Antibody variants against an actinomycete polyketide cyclase

The surface we are looking at belongs to a polyketide cyclase from Actinomycetes. It combines hydrophobic side chains on several strands, a turn flanked by charged residues, and a stretch of helix. An antibody Fv covers it, using both VH and VL.

Here is the target: MTVLHTTFTLERTYPAAPERVFAAWSDPAAKARWFVPDGTHGLDFRVGGTETVDARGPDGTMLSVVSTYHDIVPDQRIVYSTTLSGGQALATVSVTTVELQEEGEGTRLVLTEQGTFLDGAEKPEWREQGTGDWLDRLGDALK

And here is the starting Fv: VH: QVQLVQSGAEVKKPGASVKVSCKAFGYTFTDSVIHWVRQAPGQGLEWVGWIDPDDGETNYAQKFQGRVTMTRDTSISTAYMELSRLRSDDTAVYYCARLVSWTSDQSIWGQGTMVTVSS VL: DIQMTQSPSSVSASVGDRVTIACRASESWFSFFNWYQQRPGKAPQLLIYAADNLASGVPSRFSGSGSGTDFTLTINSLQPEDFATYYCQQYRFTIATFGGGTKLEIK

In silico complex, binder last:
Amino acid sequence: MTVLHTTFTLERTYPAAPERVFAAWSDPAAKARWFVPDGTHGLDFRVGGTETVDARGPDGTMLSVVSTYHDIVPDQRIVYSTTLSGGQALATVSVTTVELQEEGEGTRLVLTEQGTFLDGAEKPEWREQGTGDWLDRLGDALK
Amino acid sequence: QVQLVQSGAEVKKPGASVKVSCKAFGYTFTDSVIHWVRQAPGQGLEWVGWIDPDDGETNYAQKFQGRVTMTRDTSISTAYMELSRLRSDDTAVYYCARLVSWTSDQSIWGQGTMVTVSS
Amino acid sequence: DIQMTQSPSSVSASVGDRVTIACRASESWFSFFNWYQQRPGKAPQLLIYAADNLASGVPSRFSGSGSGTDFTLTINSLQPEDFATYYCQQYRFTIATFGGGTKLEIK
Repeated sequence: MTVLHTTFTLERTYPAAPERVFAAWSDPAAKARWFVPDGTHGLDFRVGGTETVDARGPDGTMLSVVSTYHDIVPDQRIVYSTTLSGGQALATVSVTTVELQEEGEGTRLVLTEQGTFLDGAEKPEWREQGTGDWLDRLGDALK
Repeated sequence: QVQLVQSGAEVKKPGASVKVSCKAFGYTFTDSVIHWVRQAPGQGLEWVGWIDPDDGETNYAQKFQGRVTMTRDTSISTAYMELSRLRSDDTAVYYCARLVSWTSDQSIWGQGTMVTVSS
Repeated sequence: DIQMTQSPSSVSASVGDRVTIACRASESWFSFFNWYQQRPGKAPQLLIYAADNLASGVPSRFSGSGSGTDFTLTINSLQPEDFATYYCQQYRFTIATFGGGTKLEIK
């Protein structure tokens, strides 16, 4: 029985204005395409709204990602918390901040995430790597 | 105690179908997904698909879509995999298995069923 | 579809040696990563689950590590019973994929 705590920061530069990057996050159809190409996705993008991703795990239990949005400053900042669960077992709780800054005709995105990882179910380095891959997929969608 | 027991070896001609059974013992059959994995002689493991015995939902690897059908009979705790339009390259040992998530290490494999496709 | 690249395809080593087997996945999100040992004529057996957890009854000379798309299995101080084929396996969302396997031959 273990608990790990982590923080990581990732940066990306996108060749799109902040409004366009923000829209890729805020529009449910757009986000589903780059965020969850293979799963079931729901998004209520507002403060107090939720975002869900569900998939059936290898043993038949439901894998569930549930996010709650806590702060939204249009075109500038998004703050949300997330749980990752398998069946009834909580694996990870995290808080994520996404900041967008105009940089030339493009955008500098800075993502910071703090996480609590329970019992070795998810590893922090997997989360960081996967988040990076995810941000790269966002970049591909903006081209 | 917990085990998956498969039906016996099969010899089939090209174009035929085969149906392999997998009977569960020592646990509640509907509590776990059953995966099917095959292994051609001298080759690696290849995932075929899964069935959830609780609701009968299935998911098949793209390679097998349209040729494989997975079913179950909950009254006898048995899962089935049927592969149609057999070819010689379908010759393999077919396993049923329970795979693991990050919350359990309870992986159980059946003994395997050799299916030979020859003219 | 998930692609798994496992290397090497075979390795010869002596009792007491340290062996490392690598696997790379094409995708990393919402995935589970496992290692299996298959002795000749037997069904595969779980060795490592969730990248670095030893399955029940597995000797401590086995270890797993890795993150994202790059994973390794290490066997420290090889024993004669470790002669087998090793497979990595990823489950992502609803799809399982196995690596091509690594046959370990003891010199």

Numbering is sequential along each chain. Antibody residues carry a VH or VL label, and all others are the target's. Every effect on binding is estimated from computed structures, and none has been checked by experiment. We rank each design against the best so far, which we call the template.

We begin with VH E57W, which replaces a glutamate that forms a salt bridge with the target's Arg56. Predicted affinity falls, and the start remains the template. The tryptophan cannot be placed reliably, but losing the charge pair is a likely cost.

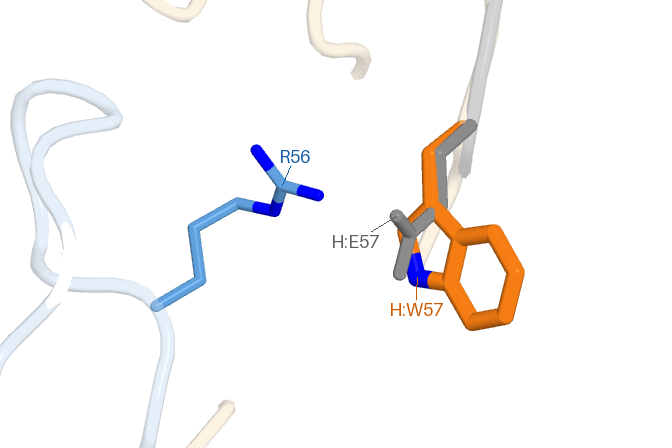
VH E57W is overlaid on the template's pose, with the old side chain gray, the new one orange and target Arg56 blue. Here and below, any dashes link polar atoms that lie close in one sampled model; the text follows the consensus of the predictions, so the two can differ.

In VL F30L, we change a CDR-L1 phenylalanine that rests on Val65. The mutation is computed to be favorable, and this design becomes the template. Leucine keeps Val65 and adds Leu84, so its branched shape may fit these hydrophobic strands better than a flat ring.

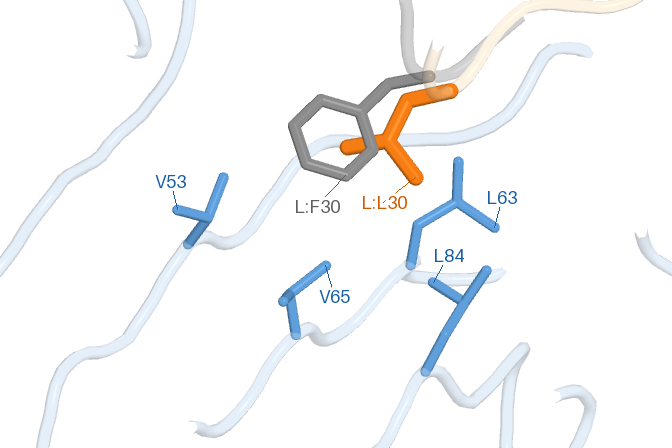
VL F30L is shown with target Val53, Leu63, Val65 and Leu84.

VH L99Y takes us to CDR-H3, where the leucine only grazes Pro58 and Asp59 in the turn. Computed binding stays about level, so we keep the leucine. Tyrosine lies against both residues, but nearby contacts shift, with VH Trp102 gaining a hydrogen bond to Asp59 and VH Ser101 losing one. The gains and losses may cancel.

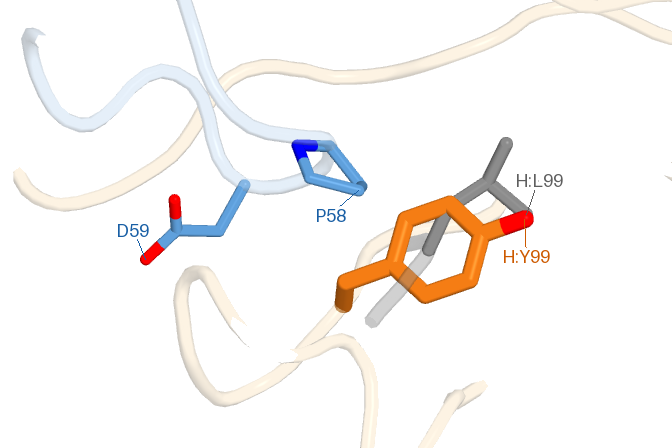
VH L99Y appears beside target Pro58 and Asp59, with the template overlaid on the new pose.

Next is VH V33F. This CDR-H1 valine touches Asp59 and Gly60, and shares a backbone hydrogen bond with Asp59. Predicted affinity rises, and the mutation joins the template. Phenylalanine preserves those contacts and also reaches Arg56. Covering more of the turn presumably outweighs the contacts that VH Trp50 and VH Asp55 lose with that arginine.

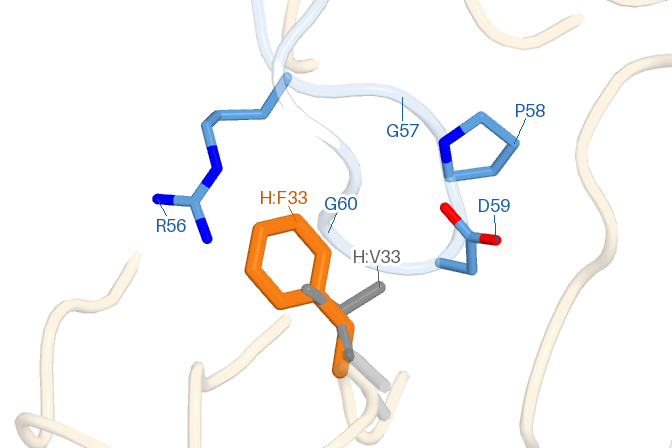
VH V33F is shown against the target segment from Arg56 to Gly60.

VL T94G removes a CDR-L3 side chain that has no consistent contact with the target. It is predicted to stabilize the complex, so we carry it forward. Glycine merely brushes Arg56, but VL Tyr91 regains a hydrogen bond to the Gly57 backbone that had lapsed in the previous design. Perhaps glycine lets the loop settle more comfortably.

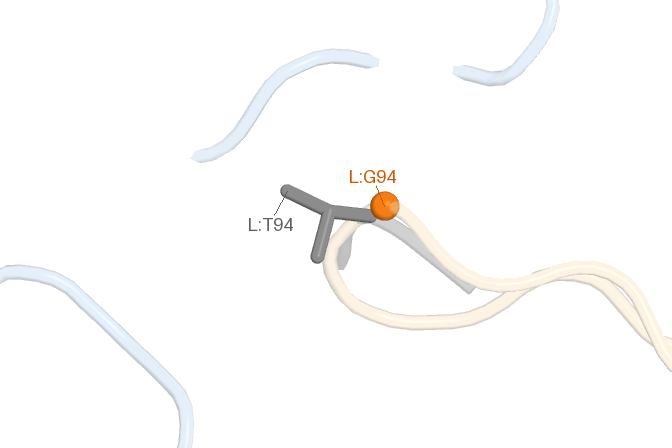
VL T94G is shown with no target residue near enough to draw.

Now consider VL Y91M. The tyrosine lies along Arg56, Gly57 and Pro58, hydrogen bonding to the backbone of the first two. Computed binding goes down, and the template stands. Methionine still touches Gly57 and Pro58 but makes neither hydrogen bond, which probably accounts for much of the loss.

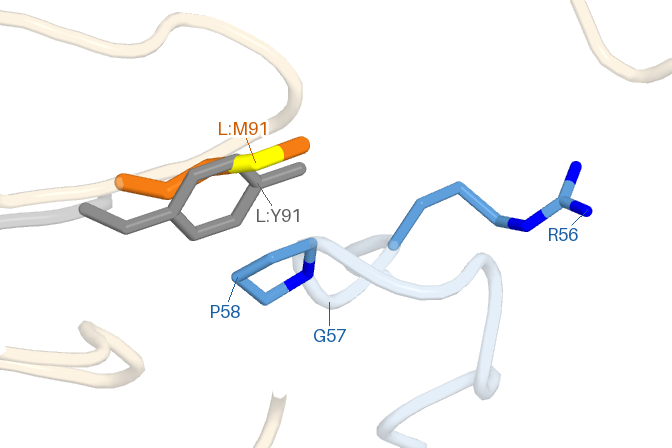
VL Y91M appears with target Arg56, Gly57 and Pro58.

With VH L99F, we return to the leucine that skims Pro58 and Asp59. Predicted affinity is essentially unchanged, and leucine stays. Phenylalanine rests on Pro58, yet as with tyrosine, closer contact from this position seems to add little.

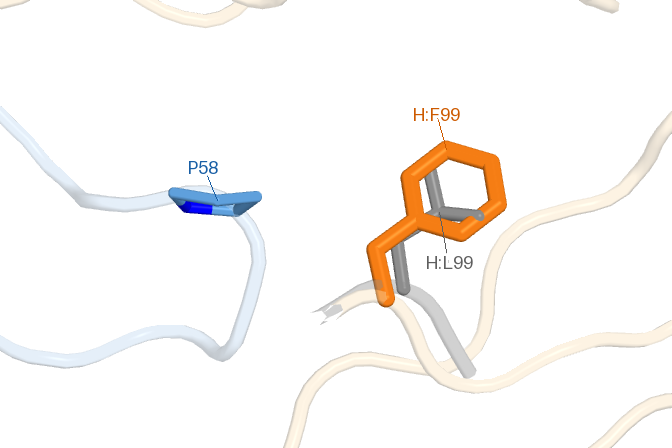
VH L99F is shown beside target Pro58.

VH W102L replaces a CDR-H3 tryptophan that spans Leu63, Leu84, Ala91 and Ala121. The result is a predicted loss, so we retain tryptophan. Leucine manages only a glancing contact with Ala121 and is apparently too small to cover this hydrophobic patch.

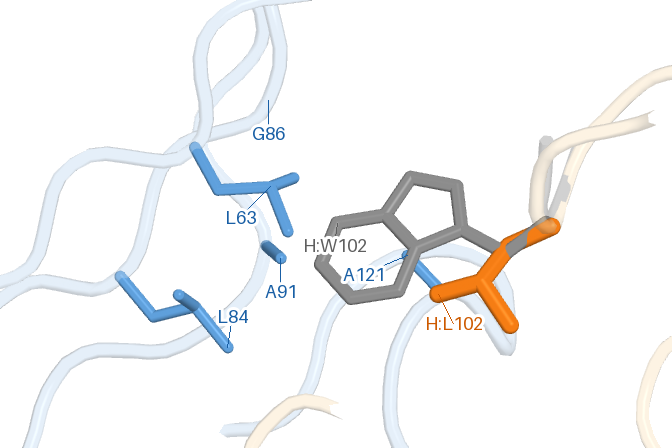
VH W102L appears among target Leu63, Leu84, Gly86, Ala91 and Ala121.

VL W29F changes another tryptophan, this one touching Phe35, Val53, Val65 and Trp134. The mutation is computed to be roughly neutral and is not adopted. Phenylalanine keeps Val65 and Trp134, while VL Leu30 loses Leu84. A smaller ring may suffice, though the contacts do not explain why those losses are tolerated.

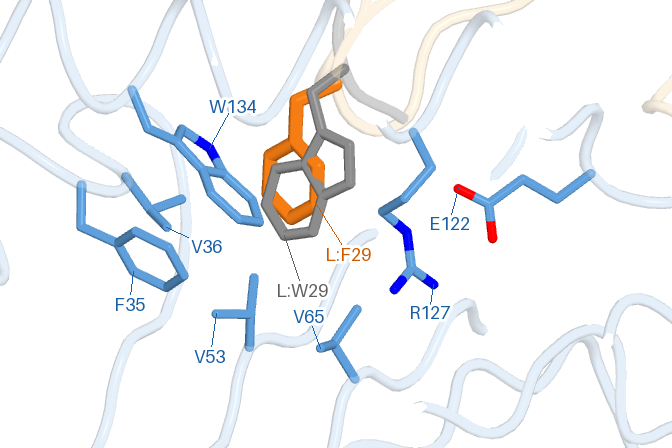
VL W29F is shown with target residues including Phe35, Val53, Val65 and Trp134.

In VL F93Q, the original ring lies across Val36, Asp38, Gly39, Val53 and Ala55. This is predicted to destabilize the complex, and phenylalanine stays. Glutamine touches Asp38 and hydrogen bonds to the Pro37 backbone, probably too little return for the lost hydrophobic packing. VL Tyr91 also loses its bond to Gly57.

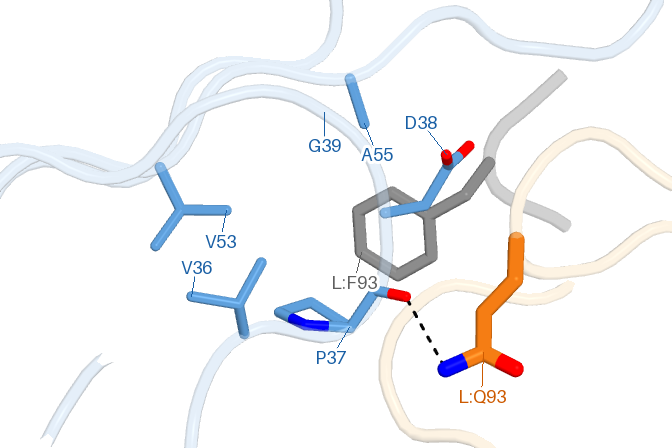
VL F93Q appears with target Val36 through Gly39, Val53 and Ala55.

VH D31E lengthens an aspartate that hardly reaches Asp59. Computed binding holds steady, as does the template. Glutamate is just as peripheral, which likely explains the indifference, although VH Ser32 gains a hydrogen bond to the Asp59 backbone.

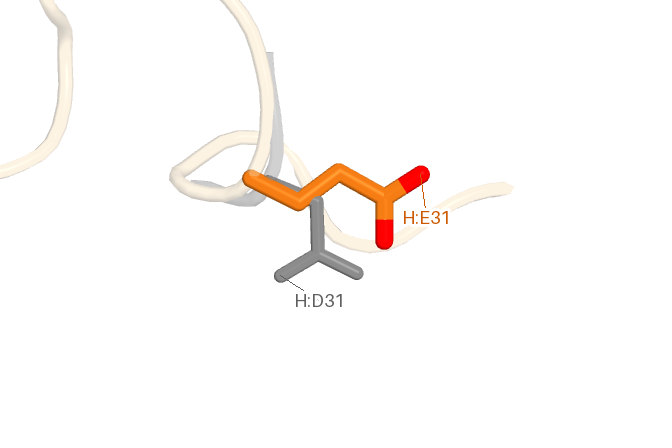
VH D31E is shown without target residues, none being close enough to draw.

Next door, VH S32R replaces a serine in faint contact with Asp59. There is no clear predicted gain or loss, so serine remains. Arginine leans on Asp59 without forming a salt bridge, which may be why the opposite charge earns nothing.

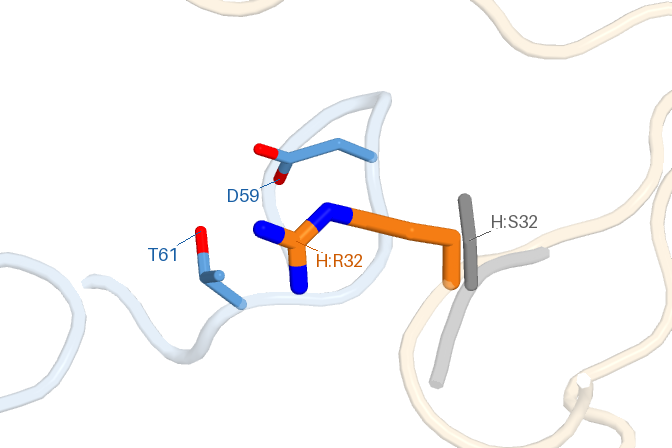
VH S32R appears beside target Asp59 and Thr61.

VH V100P alters a valine that just brushes Pro58. Predicted affinity is about the same, and we leave the template alone. Proline makes a similarly marginal contact, suggesting that neither side chain contributes much directly.

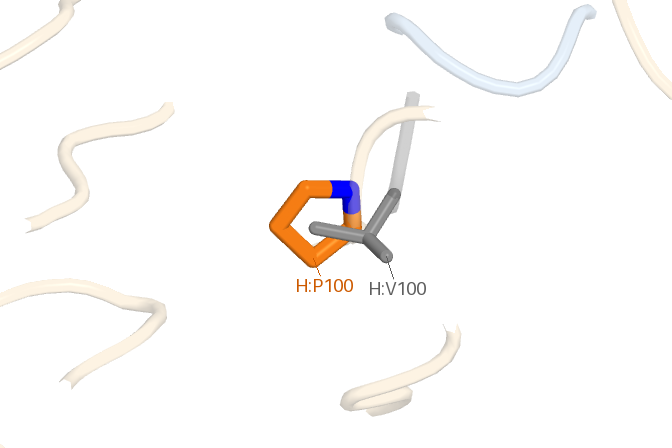
VH V100P is shown with no target residue in drawing range.

VL S28A removes a hydroxyl that hydrogen bonds to Asp133 on the helix. Computed binding hardly moves, and we keep serine. Alanine touches Gln129, and new hydrogen bonds elsewhere, including one from VL Trp29 to Glu122, may compensate.

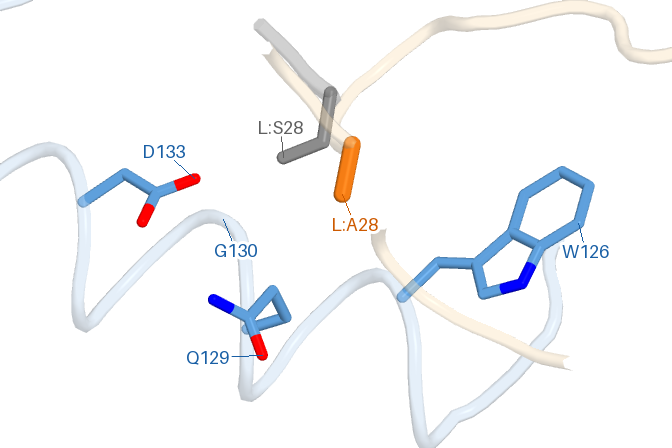
VL S28A appears with target Trp126, Gln129, Gly130 and Asp133.

VL Y91V revisits the tyrosine that lies along the turn and bonds to the backbone of Arg56 and Gly57. The mutation is computed to be unfavorable and is set aside. Valine reaches only Pro58, and a new backbone bond between VL Gly94 and Arg56 apparently cannot make up for the missing ring and hydroxyl.

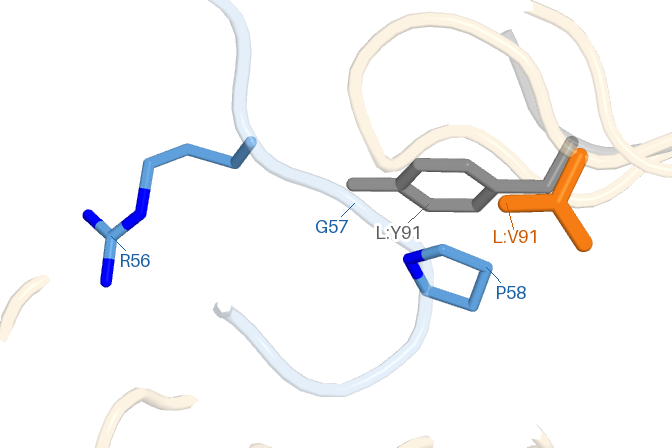
VL Y91V is shown beside target Arg56, Gly57 and Pro58.

VL L30F restores the starting residue in place of the leucine touching Val65 and Leu84. Predicted affinity falls, so leucine stays. Phenylalanine keeps both contacts and adds Ala55 and Leu63, but neighboring VL Trp29 loses Val53 and Val65. The ring may crowd its neighbor, and the ranking agrees with our earlier comparison here.

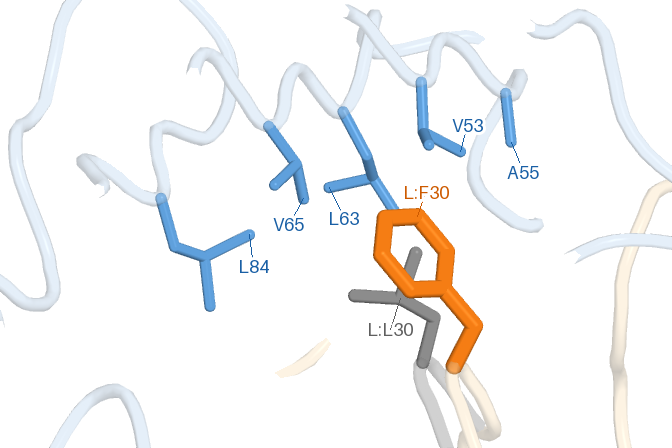
VL L30F appears with target Val53, Ala55, Leu63, Val65 and Leu84.

The best design overall therefore carries VH V33F and VL F30L/T94G. Its interface is modeled with confidence, and its predicted binding is far better than that of the start.

Here is its sequence: VH: QVQLVQSGAEVKKPGASVKVSCKAFGYTFTDSFIHWVRQAPGQGLEWVGWIDPDDGETNYAQKFQGRVTMTRDTSISTAYMELSRLRSDDTAVYYCARLVSWTSDQSIWGQGTMVTVSS VL: DIQMTQSPSSVSASVGDRVTIACRASESWLSFFNWYQQRPGKAPQLLIYAADNLASGVPSRFSGSGSGTDFTLTINSLQPEDFATYYCQQYRFGIATFGGGTKLEIK

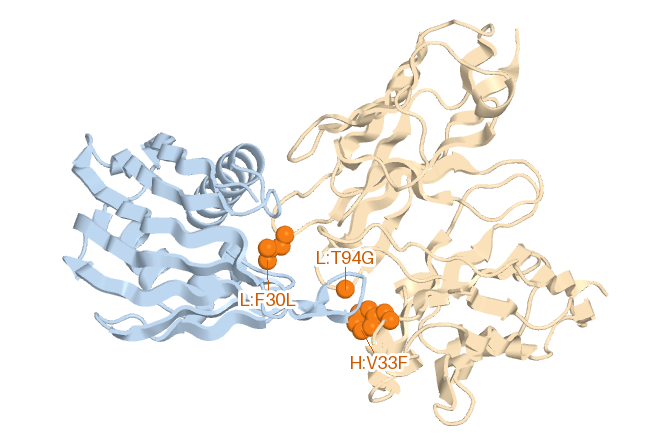
The final complex shows the target in pale blue, the Fv in pale orange, and VH V33F and VL F30L/T94G as orange spheres.

So what does this target want? Around the turn from Arg56 to Gly60, the predictions favor phenylalanine at VH 33 for coverage, tyrosine at VL 91 for packing and hydrogen bonds to the backbone, and an acid at VH 57 to pair with Arg56. Glycine is preferred to threonine at VL 94, probably for the loop's sake. On the hydrophobic surfaces, they favor large aromatics at VH 102 and VL 93 and a leucine at VL 30, while VL 29 accepts tryptophan or phenylalanine.

The mutations tried at VH 31, 32, 99 and 100 and at VL 28 make little predicted difference. What the predictions discourage is shrinking VH Trp102, making VL Phe93 polar, swapping VL Tyr91 for an aliphatic side chain, trading the charge of VH Glu57 for bulk, or putting phenylalanine at VL 30, even though it touches more of the target.